The target is a type II toxin-antitoxin system RelE/ParE family toxin from the Rhizobium/Agrobacterium group.

Target sequence: MTSDDAIDIKEVLFLSPRVEEDYLAQPAEVIEAFDARITAVQNLRRLPARHHQALSGNAKGIEELRVFHDSNTYRTYYLAAYDEVVILIDAGMKKSKQGGEIPAEQVVRLLERKRQADQFYTRNRVLLRERYDARQRRRQSE

Starting binder: MSPESEVVRELVEILREILRDIVEFARETGDPSFADDVLYEIHRALKKLARRSAFGRKLYHEFRKLYRRFTRALISYFYYNLRPRRR

In silico complex, binder last:
């Protein structure tokens, strides 16, 4: 049985309506590719390095997905350290000023959004866990 | 495009409309449980059809793409609106 035939292990959230809007503003082909990569993350599968990078230093704990399309690079940032959920925190096409480095203002935004996501997770932990457990029961009944 | 593929595309569009209505209902009530239950039952039914035919497998594959998109939107919306109500 392939992972495409199973109910996903974790659910996925957009941190905010702004993150959802930014994600959905990407080209349809890019969204489809990100959807597939996010599905792999939801099911605890590894991605090739050309599609994924873990950020380091001050941004440790934030993960980056990449999609190349029509000579552009699109990136989606997420947090997956939570047992029950994957939280998407930023998306879009960005051209780096210094050969692919993340702009300082984006790092600041990512760190603030990680703080918001951690707070959200703590506040909603019981509900997120209840939904996770219900989903695991459905996976087991298949 | 083959006639079978055209029918799958039409069915997928019908499913898209149904999913949109289910998600809208869940948003209006503030409770994703109904939508979760309905989506699960549709998933189960289409998975059974997928085991019986290539047509069913194609339909199920396309439904899985819709399912992912709609559940992500629904669950995100639900959590955006869990703020305590003011009195």
């Amino acid at each position: 049985m392939t992972s495409d035939d199973a109910i996903d292990i974790k659910e996925v959230l957009f941190l905010s309506p702004r993150v959802e809007e930014d994600y959905l503003a990407q080209p349809a082909e890019v969204i489809e590719a990100f959807d597939a990569r996010i599905t792999a993350v939801q099911n605890l599968r590894r991605l090739p390095a050309r599609h994924h990078q873990a950020l380091s230093g001050n941004a440790k704990g934030i993960e980056e997905l990449r999609v190349f399309h029509d000579s552009n690079t699109y990136r989606t940032y997420y947090l997956a350290a939570y047992d029950e959920v994957v939280i998407l925190i930023d998306a879009g096409m960005k051209k780096s000023k210094q050969g692919g480095e993340i702009p300082a203002e984006q790092v600041v935004r990512l760190l603030e959004r990680k703080r918001q996501a951690d707070q959200f997770y703590t506040r909603n932990r019981v509900l997120l866990r209840e939904r996770y457990d219900a989903r695991q029961r459905r996976r087991q009944s298949e | 495009m083959s006639p079978e593929s055209e029918v799958v595309r039409e069915l997928v569009e019908i499913l898209r409309e149904i999913l949109r209505d289910i998600v809208e209902f869940a948003r209006e009530t503030g409770d994703p449980s109904f939508a979760d239950d309905v989506l699960y039952e549709i998933h189960r039914a289409l998975k059974k059809l997928a085991r019986r035919s290539a047509f069913g497998r194609k339909l199920y594959h396309e439904f899985r793409k819709l399912y992912r998109r709609f559940t992500r939107a629904l669950i995100s919306y639900f959590y955006y609106n869990l703020r305590p109500r003011r009195r």

All structures and binding effects here come from prediction, not from laboratory measurement.

The first candidate was R64I+Y80I. The binder's Arg64 only grazed the target's Asp4, Ala6 and Asp8, while Tyr80 hydrogen-bonded to the backbone of target Phe14 and Ser16 and lay against Pro17. Following these changes, the complex showed greatly impaired binding in the prediction. No reliable pose emerged. Isoleucine cannot make tyrosine's side-chain hydrogen bonds, a plausible cause, though Arg64 may also have mattered.

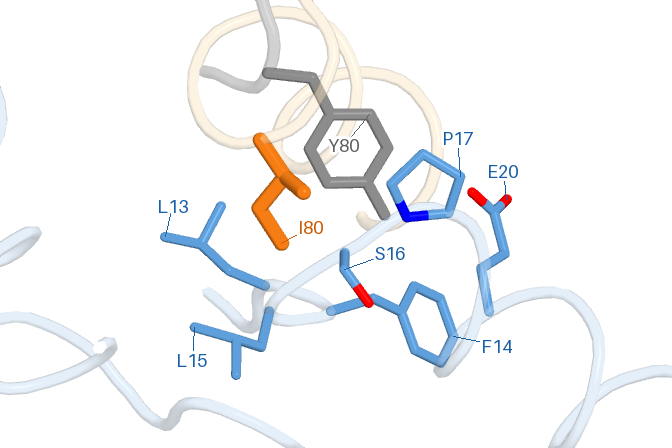
Y80I overlaid on the earlier pose near target Phe14, Ser16 and Pro17, with the old side chain gray, the new one orange and target residues blue. The close-ups each come from a single predicted structure, whose polar contacts are dashed; some don't hold up in repeat predictions, and the text doesn't count them.

Next came A73K+I75M. Binder Ala73 had brushed target Glu20, and Ile75 rested on target Arg131. With this pair, the binder was expected to bind far less tightly. The model could not place it with confidence. A long lysine may have crowded the interface, or flexible methionine may have packed less neatly than isoleucine.

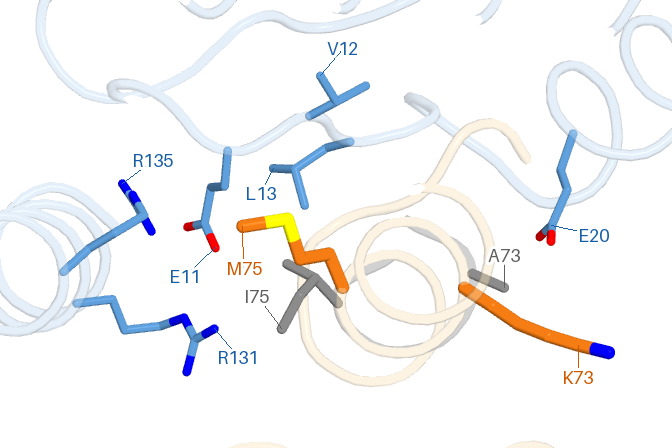
A73K+I75M overlaid on the earlier pose, with target Glu20 and Arg131.

R69V+Y79K replaced binder Arg69, which formed a salt bridge with target Asp35, and Tyr79, which nestled among target Leu13, Phe120, Asn124, Leu127 and Leu128. The predicted effect was strongly unfavorable for binding. Again there was no dependable pose. Putting a charge into a largely hydrophobic pocket was probably costly, as giving up the salt bridge may have been.

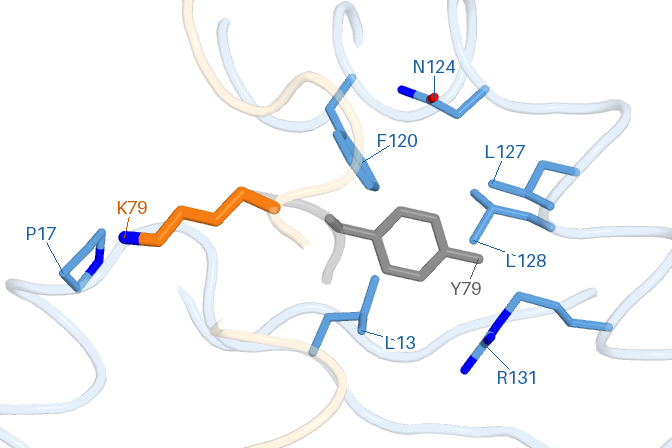
Y79K with target Leu13, Phe120, Asn124, Leu127 and Leu128.

R68N+R69Q changed that same Arg69 along with binder Arg68, which packed against and hydrogen-bonded to target Thr39. The pair was expected to weaken the complex. The binder adopted a different pose, with Asn68 contacting target Phe14 and its backbone and Gln69 finding no lasting partner. The shorter, neutral side chains apparently could not hold the original arrangement.

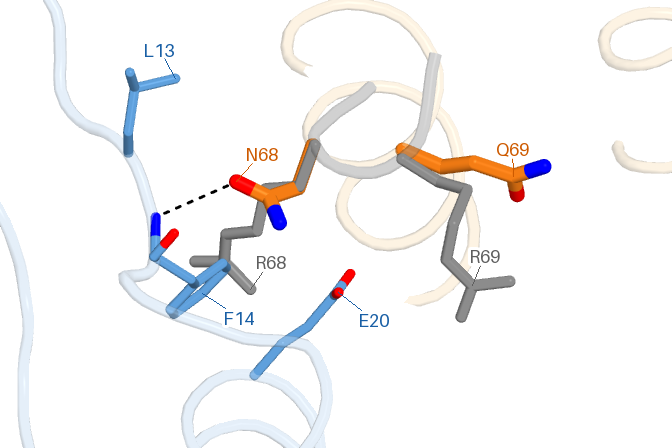
R68N+R69Q near target Leu13, Phe14 and Glu20, with the old binder overlaid on the new pose.

R72Q was a single change. Binder Arg72 packed against target Val12 and Ile38, formed a salt bridge with Asp35, and hydrogen-bonded to Thr39 and Gln42. Following the swap, modelled binding was severely impaired. No trustworthy pose remained. Arginine pairs a long nonpolar stem with a charged tip, and glutamine likely lacked both the reach and the charge for this mixed site.

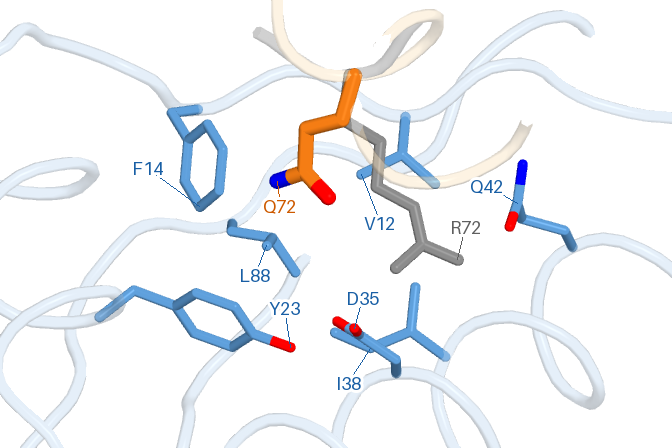
R72Q overlaid on the earlier pose, with target Val12, Asp35, Ile38 and Gln42.

K47N altered a binder lysine that only skimmed the target's two ends, Met1 and Glu142. With K47N, the binder was expected to bind much more tightly, and this became the best design so far. Asn47 hydrogen-bonded to the backbone of target Asp5, and binder His43 settled onto target Ile7, although Tyr80 lost its bond to the target's Phe14 backbone. The compact amide may have helped secure the target's N-terminal loop.

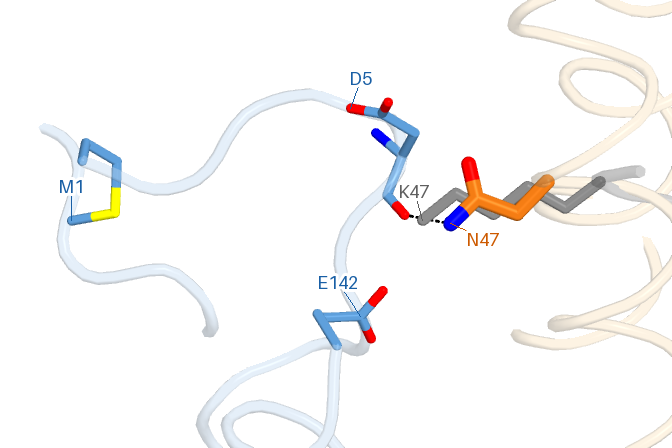
K47N with target Met1, Asp5 and Glu142.

Building on that design, the next candidate was E6R+Y80W. Binder Glu6 had no regular contact with the target, while Tyr80 now lay along target Phe14, Ser16 and Pro17, hydrogen-bonding to Glu20 and the Ser16 backbone. The computed effect on binding was highly unfavorable. Without a reliable pose, it was unclear whether the charge reversal, the larger ring or their combination was responsible.

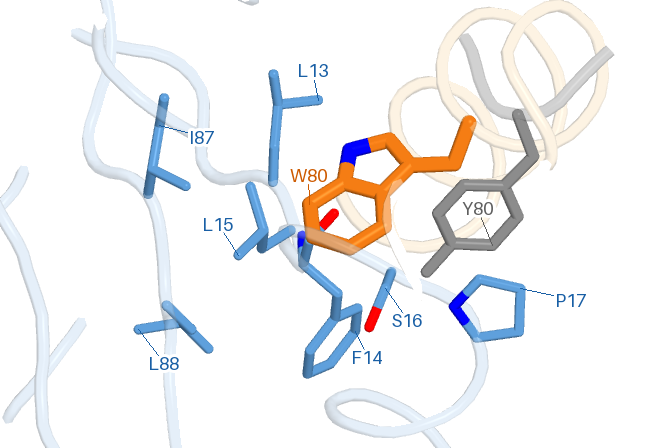
Y80W overlaid on the earlier pose, beside target Phe14, Ser16 and Pro17.

In Y60F+R83E, the binder's Tyr60 had been touching target Asp5 and hydrogen-bonding to its backbone, while Arg83 had no consistent partner. The changes were expected to strengthen the complex, and both were carried forward. Phe60 still packed on Asp5, without the hydrogen bond. Glu83 formed a salt bridge with target Arg123, hydrogen-bonded to Asn124 and leaned on Phe120. Binder His43 and Arg64 also gained packing on the target's N-terminal loop. An acid beside Arg123 was an appealing explanation, but neither change was tried alone.

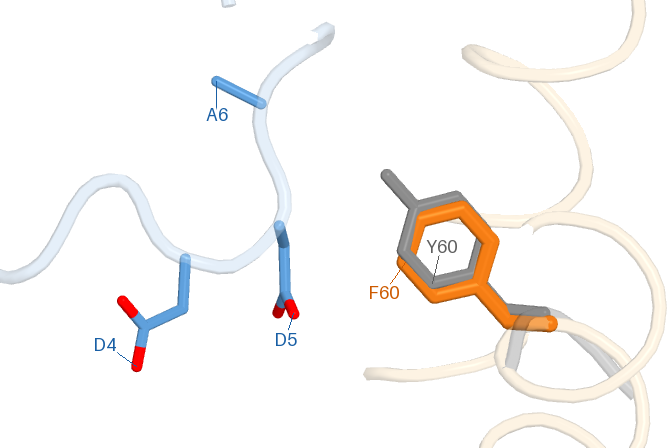
Y60F with target Asp4, Asp5 and Ala6.

H43Y+L46Y put tyrosines in place of binder His43, which sat against target Ala6 and Ile7, and Leu46, which made no persistent target contact. Following these changes, the complex showed impaired binding in the model. Tyr43 hydrogen-bonded to the target backbone from Asp5 to Ile7, and Tyr46 stayed out of contact. However, binder Asp36, Tyr40 and Arg64 lost hydrogen bonds to target Arg138, Ser141 and Asp5, respectively. The added bulk may have gained local contacts at its neighbors' expense.

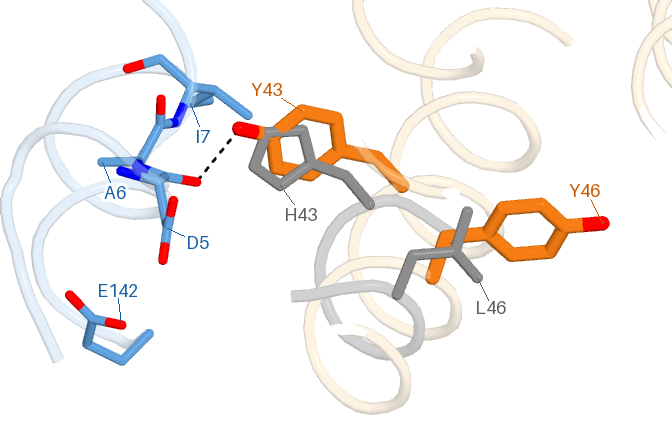
H43Y+L46Y with target Asp5, Ala6, Ile7 and Glu142.

S76P+R85Q involved binder Ser76, which touched target Phe14 and hydrogen-bonded to its backbone, and Arg85, which had no stable partner. With these changes, the binder was expected to bind far less tightly. Neither new residue held on to the target, and the pose shifted. Some contacts appeared elsewhere, but binder Lys65 lost target Glu32 and Phe78 lost target Leu127. Proline was the likelier culprit, since it lacks serine's hydroxyl and tends to distort helices.

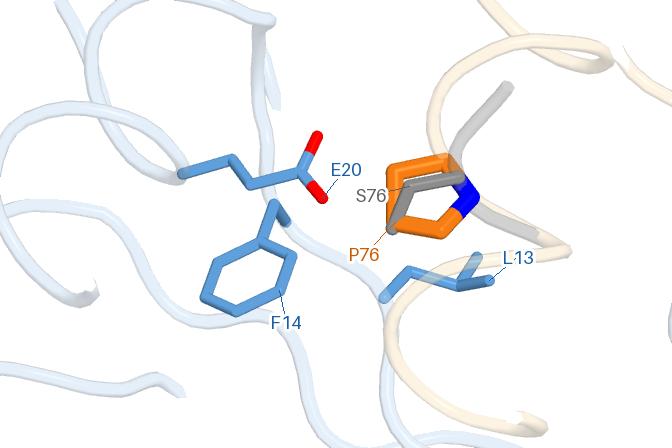
S76P with target Leu13, Phe14 and Glu20.

Then came R68Q+F78T. Binder Arg68 now had a salt bridge to target Asp8 as well as its hold on Thr39, and Phe78 rested on target Leu127. The predicted effect was unfavorable. Gln68 kept the Thr39 contacts but not the salt bridge, and Thr78 fell out of contact. Binder Ile75 gained packing, while His43 and Arg64 lost some of their grip on the target's N-terminal loop. Removing the charge, the ring or both could account for the decline.

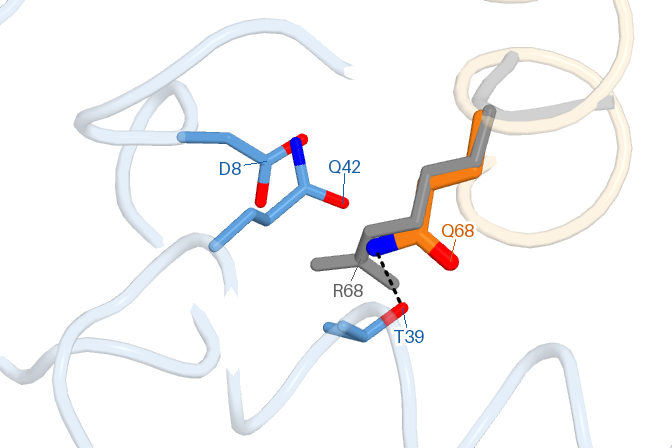
R68Q with target Asp8, Thr39 and Gln42.

P32L+Y80W changed binder Pro32, which hardly reached target Arg131, and Tyr80, which lay on target Ser16 and Pro17 with hydrogen bonds to Glu20 and the Ser16 backbone. This candidate was expected to strengthen the complex and became the best design so far. Leu32 packed against Arg131. Trp80 spread across target Phe14 through Pro17 and Glu20, hydrogen-bonding to the backbone of Phe14 and Leu15. Broader packing at either site may have helped. Tryptophan evidently could fit here, so the earlier E6R+Y80W result probably reflected E6R or the different background.

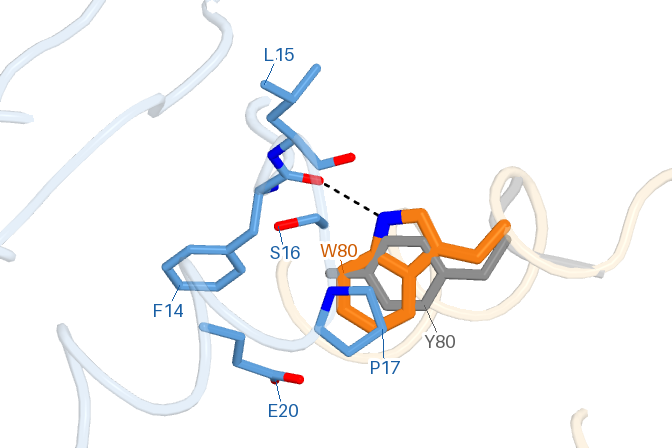
Y80W with target Phe14, Leu15, Ser16, Pro17 and Glu20.

H43F+N47K revisited binder His43, on target Ala6 and Ile7, and Asn47, bonded to the target's Asp5 backbone. Following the changes, predicted binding was essentially unchanged, and neither was kept. Phe43 packed on Ile7 but not Ala6. Lys47 preserved the backbone bond, packed on Asp5 and formed a salt bridge with target Glu142, perhaps offsetting that small loss.

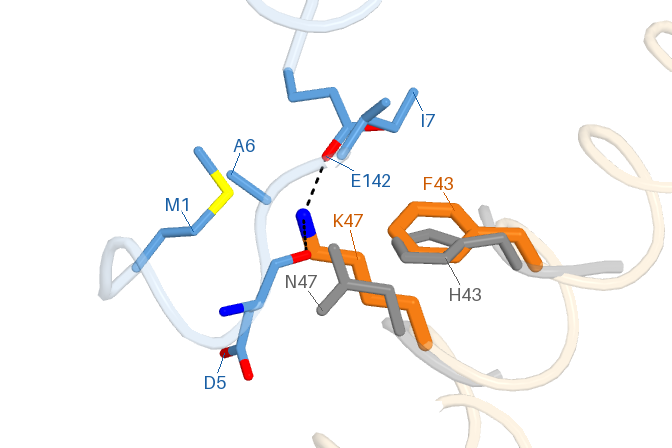
H43F+N47K with target Asp5, Ala6, Ile7 and Glu142.

Y67Q+F70A removed aromatic rings from the binder: Tyr67 scarcely met target Ile7, and Phe70 had no regular target contact. With this pair, the binder was expected to bind about as tightly, so the best design so far stood. Neither replacement engaged the target, and contacts along its N-terminal loop were only reshuffled. These rings seemed to contribute little to the interface.

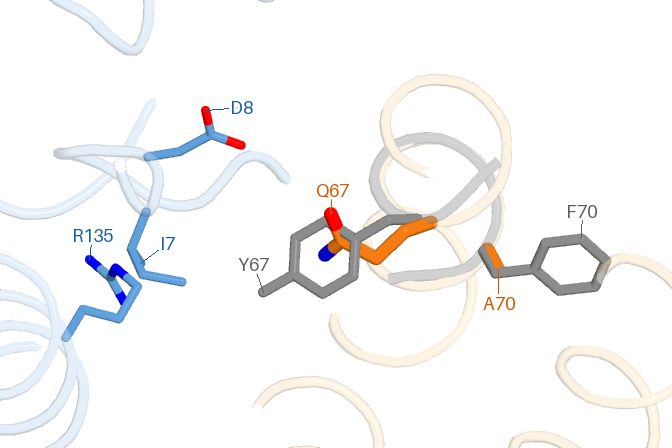
Y67Q+F70A with target Ile7, Asp8 and Arg135.

R72L+Y79F returned to binder Arg72, with its network around target Asp35, Thr39 and Gln42, and Tyr79, in the pocket by target Leu13 and Phe120. The modelled effect on binding was unfavorable. Phe79 kept the pocket contacts and added target Arg131. Leu72 packed along target Val12 to Phe14 but made none of arginine's polar bonds, and several contacts elsewhere slipped. The lost polar network was the more probable cause, consistent with R72Q.

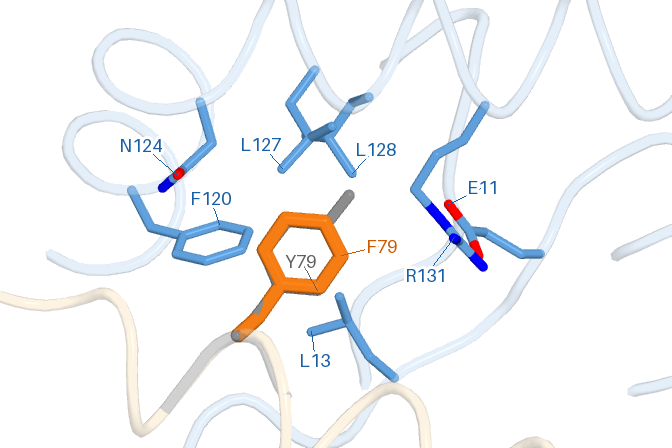
Y79F with target Leu13, Phe120, Leu127, Leu128 and Arg131.

N47K by itself restored the binder's original lysine in place of the asparagine bonded to the target's Asp5 backbone. It was expected to leave the complex about as strong, and Asn47 was retained. Lys47 traded that bond for packing on Asp5 and a salt bridge to target Glu142. The large earlier gain from K47N therefore seemed to depend on context: with the later changes present, lysine found partners it had lacked at the start.

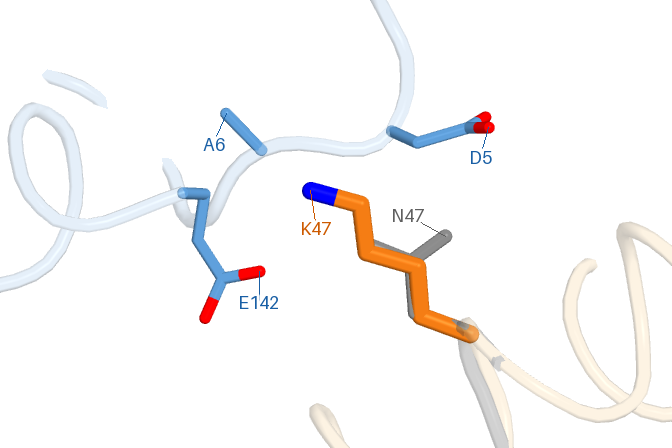
N47K with target Asp5, Ala6 and Glu142.

H61R+L66I changed binder His61 and Leu66, neither of which was in sustained contact with the target. Following these changes, the complex showed much the same predicted binding, and they were not adopted. Both new side chains stayed clear of the target, which likely explained the indifference, although binder Arg57 lost a salt bridge to target Asp5.

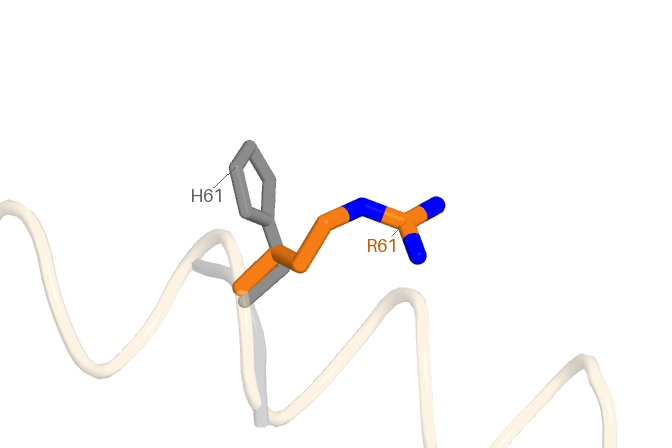
H61R, with no target residue near enough to draw.

The best design overall carried P32L, K47N, Y60F, Y80W and R83E. It had a confidently modelled interface and was predicted to bind far better than the starting binder.

Final binder: MSPESEVVRELVEILREILRDIVEFARETGDLSFADDVLYEIHRALNKLARRSAFGRKLFHEFRKLYRRFTRALISYFYWNLEPRRR

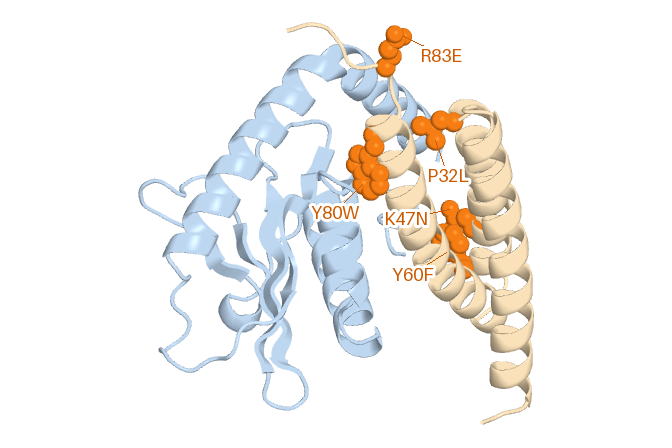
The final complex, with the target pale blue, the binder pale orange and the side chains that differ from the start as orange spheres.

Against this target, the predictions favored a binder whose third helix combined positive charges with aromatic rings. Arg72 had the clearest case, spanning target Val12, Ile38, Asp35, Thr39 and Gln42. Binder Lys65, Arg68 and Arg69 met the target's acidic Glu32, Asp8 and Asp35. Farther along, the favored residues were an aromatic at 79 for the target's Leu13 and Phe120 pocket, Phe78 against target Leu127, a small hydrogen-bonding serine at 76, and a large ring at 80 able to bond to the target backbone around Phe14 to Ser16.

On the binder's second helix, Asp36 and Asp37 complemented target Arg131 and Arg138, with Leu32 and Tyr40 adding packing. Position 47 suited a polar side chain reaching target Asp5, either asparagine or, in the final background, lysine. Glu83 arrived with a predicted gain, but its contacts did not persist in the final model.

The predictions argued against replacing the interface arginines at 68, 69 and 72 with neutral residues, putting a charge at 79 or proline at 76, stripping the rings from 78 or 80, and placing tyrosines at both 43 and 46. Apart from Arg72, these warnings came from paired changes, so the share of each position remained uncertain.